# Substitutions in a minibinder against a Caballeronia flavin reductase-like protein

The target, a flavin reductase-like, FMN-binding protein from Caballeronia (possibly a single domain): MTIQEQQFAEAFRSGMRKLVSGVSLITSTDGTQRVGLIATAVNSVSVAPPTLLICVNQQASAHDVIRNSGIAAINILRSADREIADSFSDSSRRDERFMKGDWRTLATRAPILETSLVAFDCKVARSLEHHSHTIFLLEAIDVWTTEKSCEALIYANKEYRAMDLRTTAL

The starting design, a 70-residue minibinder: MAFEGAFGNEEEAEQAAQSALEILEELERDPGTPPELLRALVRMIQQMYAFYGLDFDFDFAEVIERLRDS

Backbone model:
Amino acid sequence: MTIQEQQFAEAFRSGMRKLVSGVSLITSTDGTQRVGLIATAVNSVSVAPPTLLICVNQQASAHDVIRNSGIAAINILRSADREIADSFSDSSRRDERFMKGDWRTLATRAPILETSLVAFDCKVARSLEHHSHTIFLLEAIDVWTTEKSCEALIYANKEYRAMDLRTTAL
Amino acid sequence: MAFEGAFGNEEEAEQAAQSALEILEELERDPGTPPELLRALVRMIQQMYAFYGLDFDFDFAEVIERLRDS
């Protein structure tokens, strides 16, 4: 790769980091421990049945818990949840992850963060494993939403940021 | 700061995109696969390429063209 090609590739990567992504916290439990990981690539597959799609590294501590328990919640985060998100992004802070925040359950045992903009309570409908990653198809069987949400947690330019959902259009 | 999951380094993101592409290609060959699942996988892979600034994969472009024809 030439120097000019390297410079262009670096400029392209720097530009792509400016794309805005919503931040989700994926949670699960095996009945004895609660686990979670941060994700940005959560996609809807269908509305009937309501199905979502996540991709999880097989080495992530949450992977086997999700696969074996067959449940997961997808918690769409507010900006106020940033400290909680940080704890799930750092493997050295595993023991403190569920000590902050208010947690509940809905139809499954999967942990639901009460401050979430919206949380989908899901069963694993299908697992598609390949090499280093597993794609889980999650059927949402219950939903939690807050009446008072005002700021989404977003990720862009290697930083957490906030987006005010009450702001009028530009 | 160290991340787990979707915020991993570029190498992990490339592995995730490659695994997802291979799953997509396998499902494409299965006539029982719902088209909406194929489309959702395409969207997820596109998001991975965009979010992490990954180089566009030629094989992925061919899959997109085939799905447009179906």
């Amino acid at each position: 790769m030439t120097i000019q090609e390297q410079q262009f590739a670096e400029a392209f990567r720097s530009g792509m980091r400016k794309l805005v992504s919503g931040v989700s916290l994926i949670t699960s439990t095996d009945g004895t421990q609660r686990v979670g990981l941060i994700a940005t690539a959560v996609n809807s597959v269908s509305v009937a049945p309501p199905t979502l799609l996540i991709c999880v590294n097989q080495q992530a501590s949450a992977h086997d818990v999700i696969r074996n328990s067959g449940i997961a919640a997808i918690n769409i985060l507010r900006s106020a949840d940033r400290e909680i998100a940080d704890s799930f992004s750092d493997s050295s802070r595993r023991d403190e992850r569920f000590m902050k925040g208010d947690w509940r359950t809905l139809a499954t045992r999967a942990p639901i963060l009460e401050t979430s903009l919206v949380a989908f309570d899901c069963k694993v409908a299908r697992s598609l494993e390949h090499h280093s990653h597993t794609i889980f198809l999650l059927e949402a069987i219950d939903v939690w939403t807050t009446e008072k949400s005002c700021e989404a947690l977003i990720y862009a330019n290697k930083e957490y940021r906030a987006m005010d959902l009450r702001t009028t259009a530009l | 700061m160290a991340f787990e999951g979707a915020f991993g380094n570029e190498e992990e993101a490339e592995q995730a995109a490659q695994s997802a592409l291979e799953i997509l290609e396998e499902l494409e060959r299965d006539p029982g696969t719902p088209p909406e699942l194929l489309r959702a996988l395409v969207r997820m892979i596109q998001q991975m390429y965009a979010f992490y600034g990954l180089d566009f994969d030629f094989d992925f472009a061919e899959v997109i063209e085939r799905l447009r024809d179906s």

The site centres on target strands carrying hydrophobic V45, L53, C55, I135 and L137, bordered by H130, H131 and H133. The binder's second helix lays L37, L41, M44 and M48 over this patch, while its first helix runs along the histidines and adds I23. From a binder loop, F7 reaches target I38, T40, Y155 and Y160.

All structures and binding outcomes here come from prediction, with nothing measured. Each variant is compared with the parent sequence, the best design up to that point, and substitution positions always refer to the binder.

## 1. Positions 3, 23 and 44

Combining F to Y at position 3, I to N at position 23 and M to L at position 44 is expected to reduce affinity sharply. In the parent, I23 lies against target L128, H130 and I135, and M44 against target L53, I54, C55 and I135. The variant cannot be placed reliably. A polar asparagine and a branched leucine could each fit this hydrophobic surface poorly.

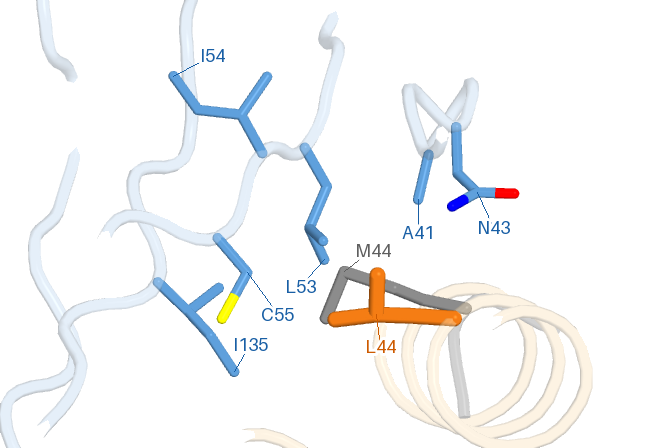
M to L at position 44, old side chain gray and new orange, with target residues including L53, C55 and I135 in blue. Only one of the repeated predictions is pictured each time, with dashes for its possible hydrogen bonds; the text goes by what most predictions agree on, which may be fewer bonds.

## 2. Positions 7, 14 and 36

Predicted affinity hardly moves with F to L at position 7, E to R at position 14 and E to A at position 36. Leucine keeps the phenylalanine's packing partners and adds a backbone hydrogen bond to target Y155, so the aromatic ring seems dispensable. Binder A36 settles against target V45, and position 14 stays off the interface. The parent sequence is kept.

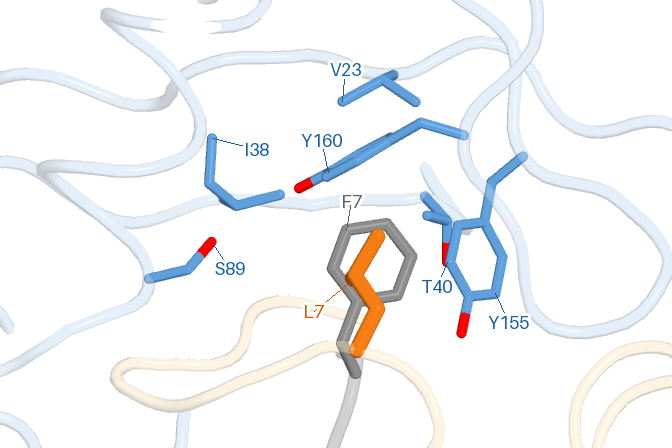
F to L at position 7, among target I38, T40, Y155 and Y160.

## 3. Positions 20, 44 and 50

A to E at position 20, M to I at position 44 and A to G at position 50 are expected to reduce affinity greatly. No dependable complex emerges. Plausibly, glutamate puts a charge beside target I135, isoleucine lacks methionine's reach, and glycine loosens the second helix.

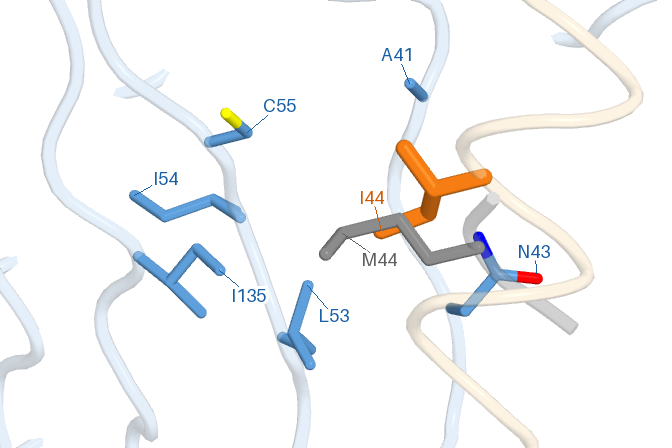
M to I at position 44, with target L53, I54, C55 and I135.

## 4. Positions 20 and 36

The variant with A to L at position 20 and E to A at position 36 is expected to reduce affinity. Binder A20 only grazes target I135. Leucine presses on target I135 and C55, but binder M48 loses its own contact with that cysteine. Since A36 appears without evident cost in variant 2, crowding at position 20 is the likelier cause.

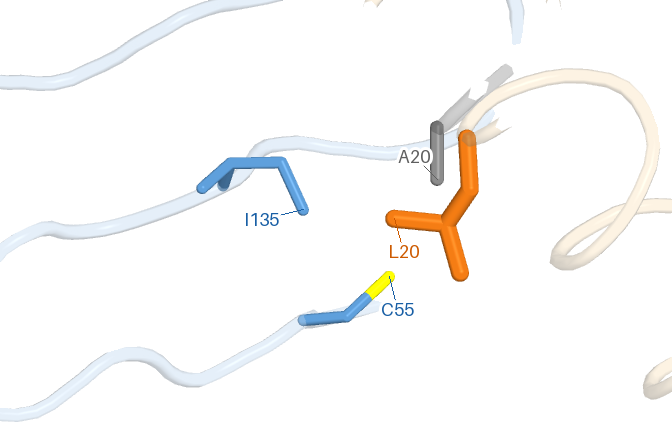
A to L at position 20, beside target C55 and I135.

## 5. Positions 4, 20 and 44

A large reduction in affinity is expected from E to Q at position 4, A to M at position 20 and M to V at position 44. The binding mode is uncertain. Glutamine cannot keep the salt bridge to target R94, while a larger residue 20 and a shorter residue 44 may both disturb packing around target I135.

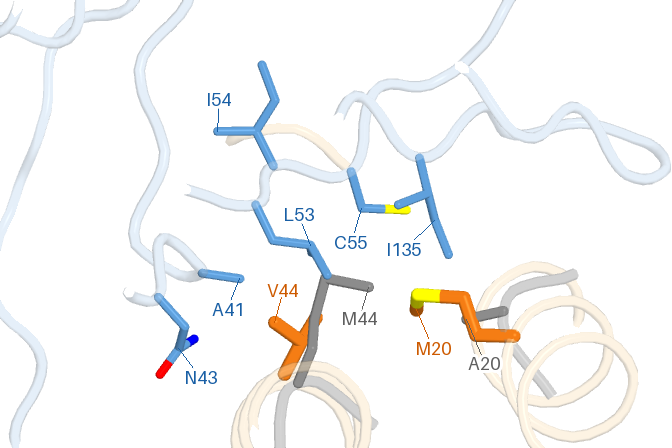
M to V at position 44 and A to M at position 20, with target L53, C55 and I135.

## 6. Positions 6, 7 and 15

With A to D at position 6, F to L at position 7 and Q to E at position 15, expected affinity is about unchanged. Leucine again preserves the loop's packing, and the new acids merely brush the target. Binder E10 gains a salt bridge to target R17, and binder S19 a hydrogen bond to target S132, without net benefit. The parent sequence stays.

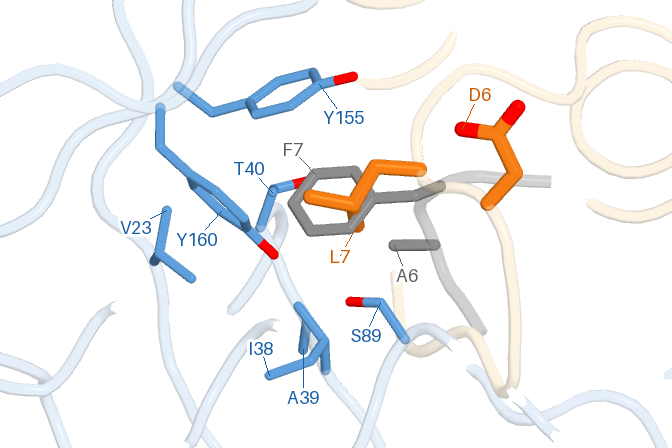
F to L at position 7 and A to D at position 6, near target I38, S89, Y155 and Y160.

## 7. Positions 20 and 27

Pairing A to P at position 20 with L to E at position 27 is expected to reduce affinity severely. Both original residues touch the target only lightly, and the variant has no trustworthy placement. Proline probably disrupts the first helix, though losing a nonpolar side chain near target L128 may contribute.

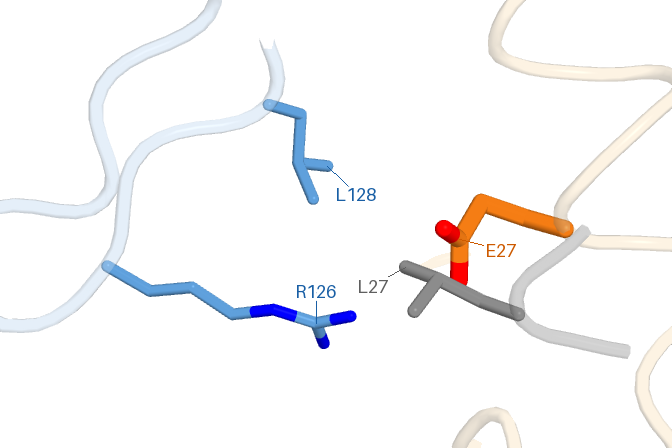
L to E at position 27, near target R126 and L128.

## 8. Positions 22 and 26

E to D at both positions 22 and 26 leaves predicted affinity essentially level. The shorter D22 still rests on target H130 and hydrogen-bonds to target H131, but loses the bond to H130, which therefore seems to matter little. Position 26 remains peripheral. Neither substitution is kept.

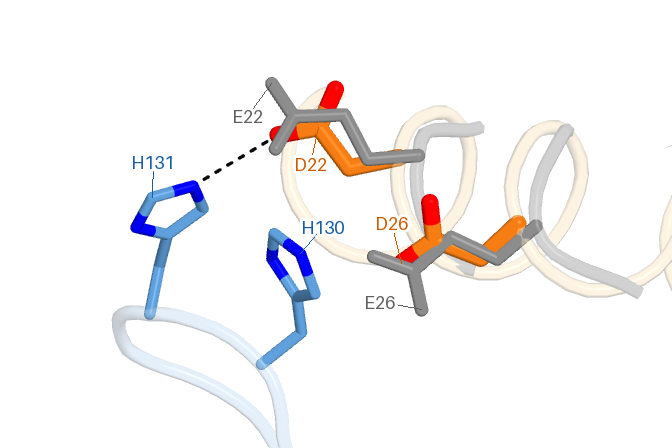
E to D at positions 22 and 26, beside target H130 and H131.

## 9. Positions 20 and 44

A to F at position 20 with M to V at position 44 is expected to reduce affinity steeply. Without a credible complex, the reading is tentative: phenylalanine may overfill the space beside target I135, while valine falls short of target L53 and C55.

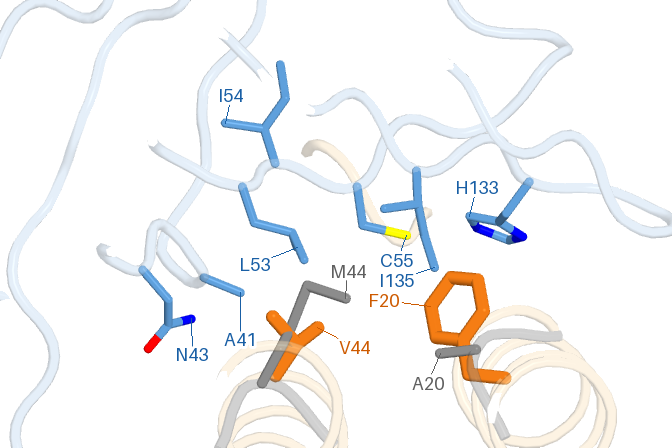
M to V at position 44 and A to F at position 20, with target L53, C55, H133 and I135.

## 10. Positions 40 and 47

Expected affinity drops greatly with A to K at position 40 and Q to H at position 47. In the parent, A40 sits against target V45 and Q47 hydrogen-bonds to target N43. The variant's placement is unresolved, but lysine may be too bulky for that close approach, and histidine may miss the hydrogen bond.

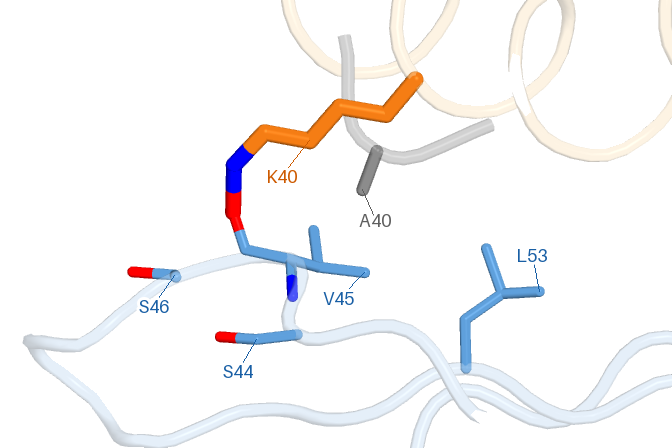
A to K at position 40, with target S44, V45, S46 and L53.

## 11. Positions 53, 56 and 58

G to E at position 53, F to P at position 56 and F to E at position 58 are together expected to enhance affinity. Where glycine skims target R13 and M16, glutamate lies along target R17 and forms a salt bridge with it. That charge pairing is the likeliest explanation, although positions 56 and 58, both off the interface, could act through the binder's fold. This variant becomes the parent sequence.

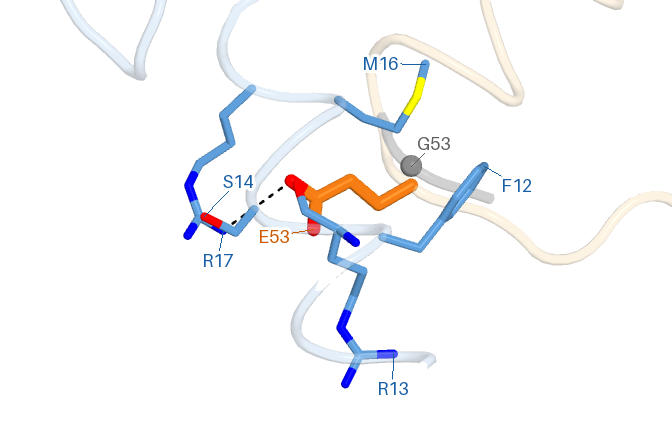
G to E at position 53, beside target R13, M16 and R17.

## 12. Positions 26 and 41

Enhanced affinity is expected from E to R at position 26 and L to I at position 41. Glutamate scarcely reaches target H130, whereas arginine donates a hydrogen bond to the backbone of target E129. Isoleucine keeps target I135 but loses target L53. Meanwhile, binder S19 gains contacts with target S132 and H133, and binder E22 loses its hydrogen bond to target H130. The first helix may sit better, though neither substitution is isolated. Both are carried forward.

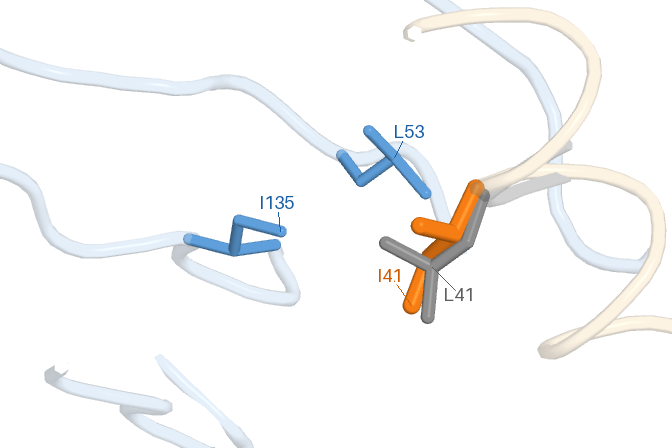
L to I at position 41, with target L53 and I135.

## 13. Positions 1 and 16

M to L at position 1 plus A to D at position 16 is expected to reduce affinity sharply. Residue 1 keeps its backbone pairing with target T40 and A41. Aspartate stays against target H133 and adds a hydrogen bond to it, but binder S19 loses its bond to the target H130 backbone. Partly burying a charge may be costly; the contacts alone do not explain so large a fall.

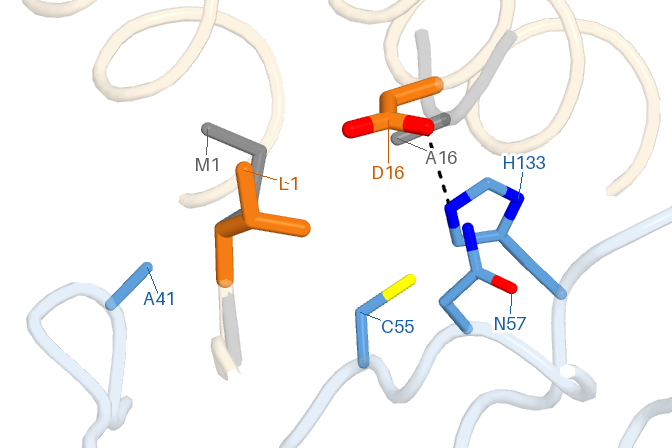
M to L at position 1 and A to D at position 16, with target A41, C55, N57 and H133.

## 14. Positions 1 and 23

Reduced affinity is predicted for M to P at position 1 with I to V at position 23. The binder shifts, losing the backbone bonds from residue 1 to target T40 and A41 and from residue 2 to target C55. Valine keeps most of isoleucine's neighbours but loses target E129. Proline's poor fit to strand pairing is a plausible cause, possibly compounded by the smaller residue 23.

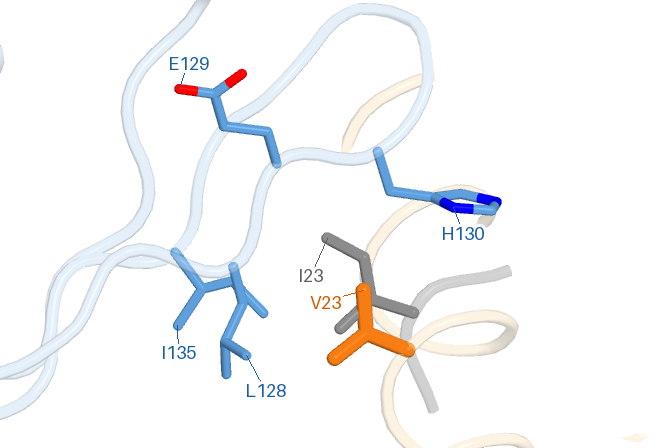
I to V at position 23, among target L128, E129, H130 and I135.

## 15. Positions 7 and 22

The combination of F to L at position 7 and E to R at position 22 is expected to enhance affinity. Leucine retains the same partners, arginine rests on target H130 as glutamate does, and binder G5 loses a backbone bond to target S89, so the contacts offer no clear reason. The neutral results with L7 in variants 2 and 6 point toward R22, but the background differs. Both substitutions enter the parent sequence.

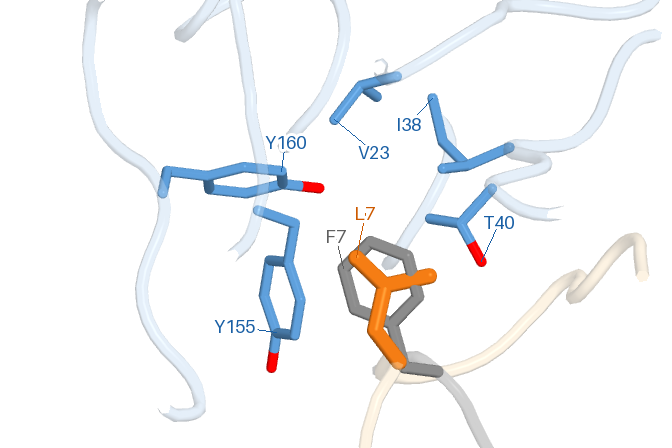
F to L at position 7, with target V23, I38, T40, Y155 and Y160.

## 16. Positions 20 and 27

A to R at position 20 and L to M at position 27 are expected to reduce affinity greatly. No reliable arrangement is found. Methionine could alter the contact with target L128, but a long, charged arginine beside target I135 is the stronger suspect.

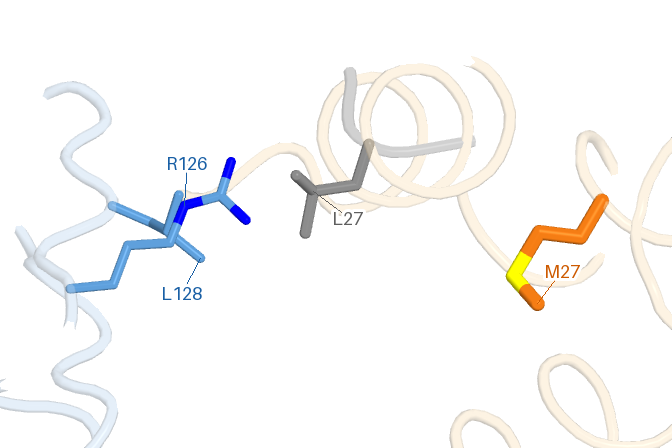
L to M at position 27, overlaid on the parent's pose, with target R126 and L128.

## What this target wants from a binder

The best design is variant 15, which also carries the substitutions of variants 11 and 12 and has far higher predicted affinity than the start.

Its sequence: MAFEGALGNEEEAEQAAQSALRILERLERDPGTPPELLRAIVRMIQQMYAFYELDPDEDFAEVIERLRDS

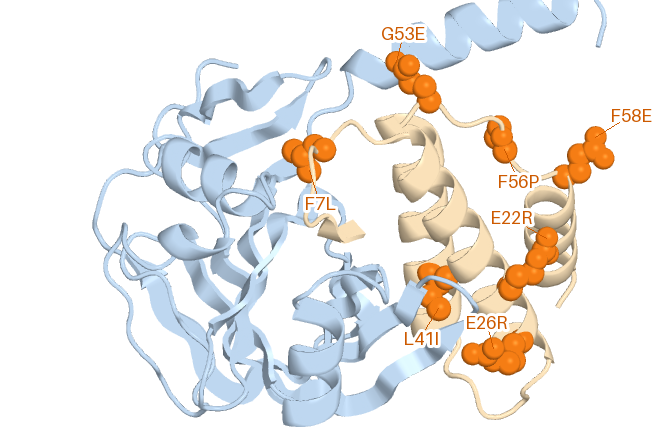
The final complex, target pale blue and binder pale orange, with side chains that differ from the start as orange spheres.

The predictions favor a hydrophobic centre, with binder I23, L37, I41, M44 and M48 covering the patch around target L53, C55 and I135. They favor keeping flexible methionine at position 44 and small alanines at positions 16, 20 and 40. Every variant replacing one of these four fares worse, although always alongside other substitutions.

Around that centre, the favored design pairs its first three residues with target strands through the backbone and places a hydrophobic residue 7, leucine or phenylalanine, against target Y155 and Y160. Its edges are polar: binder E4 meets target R94, binder E53 meets target R17 and K158, binder Q47 meets target N43, and binder S19, R22 and R26 line target E129 to H133.

The predictions argue against bulk or charge at the close-set alanines, branched replacements for M44, a polar residue 23, and proline in the binder's opening strand or first helix.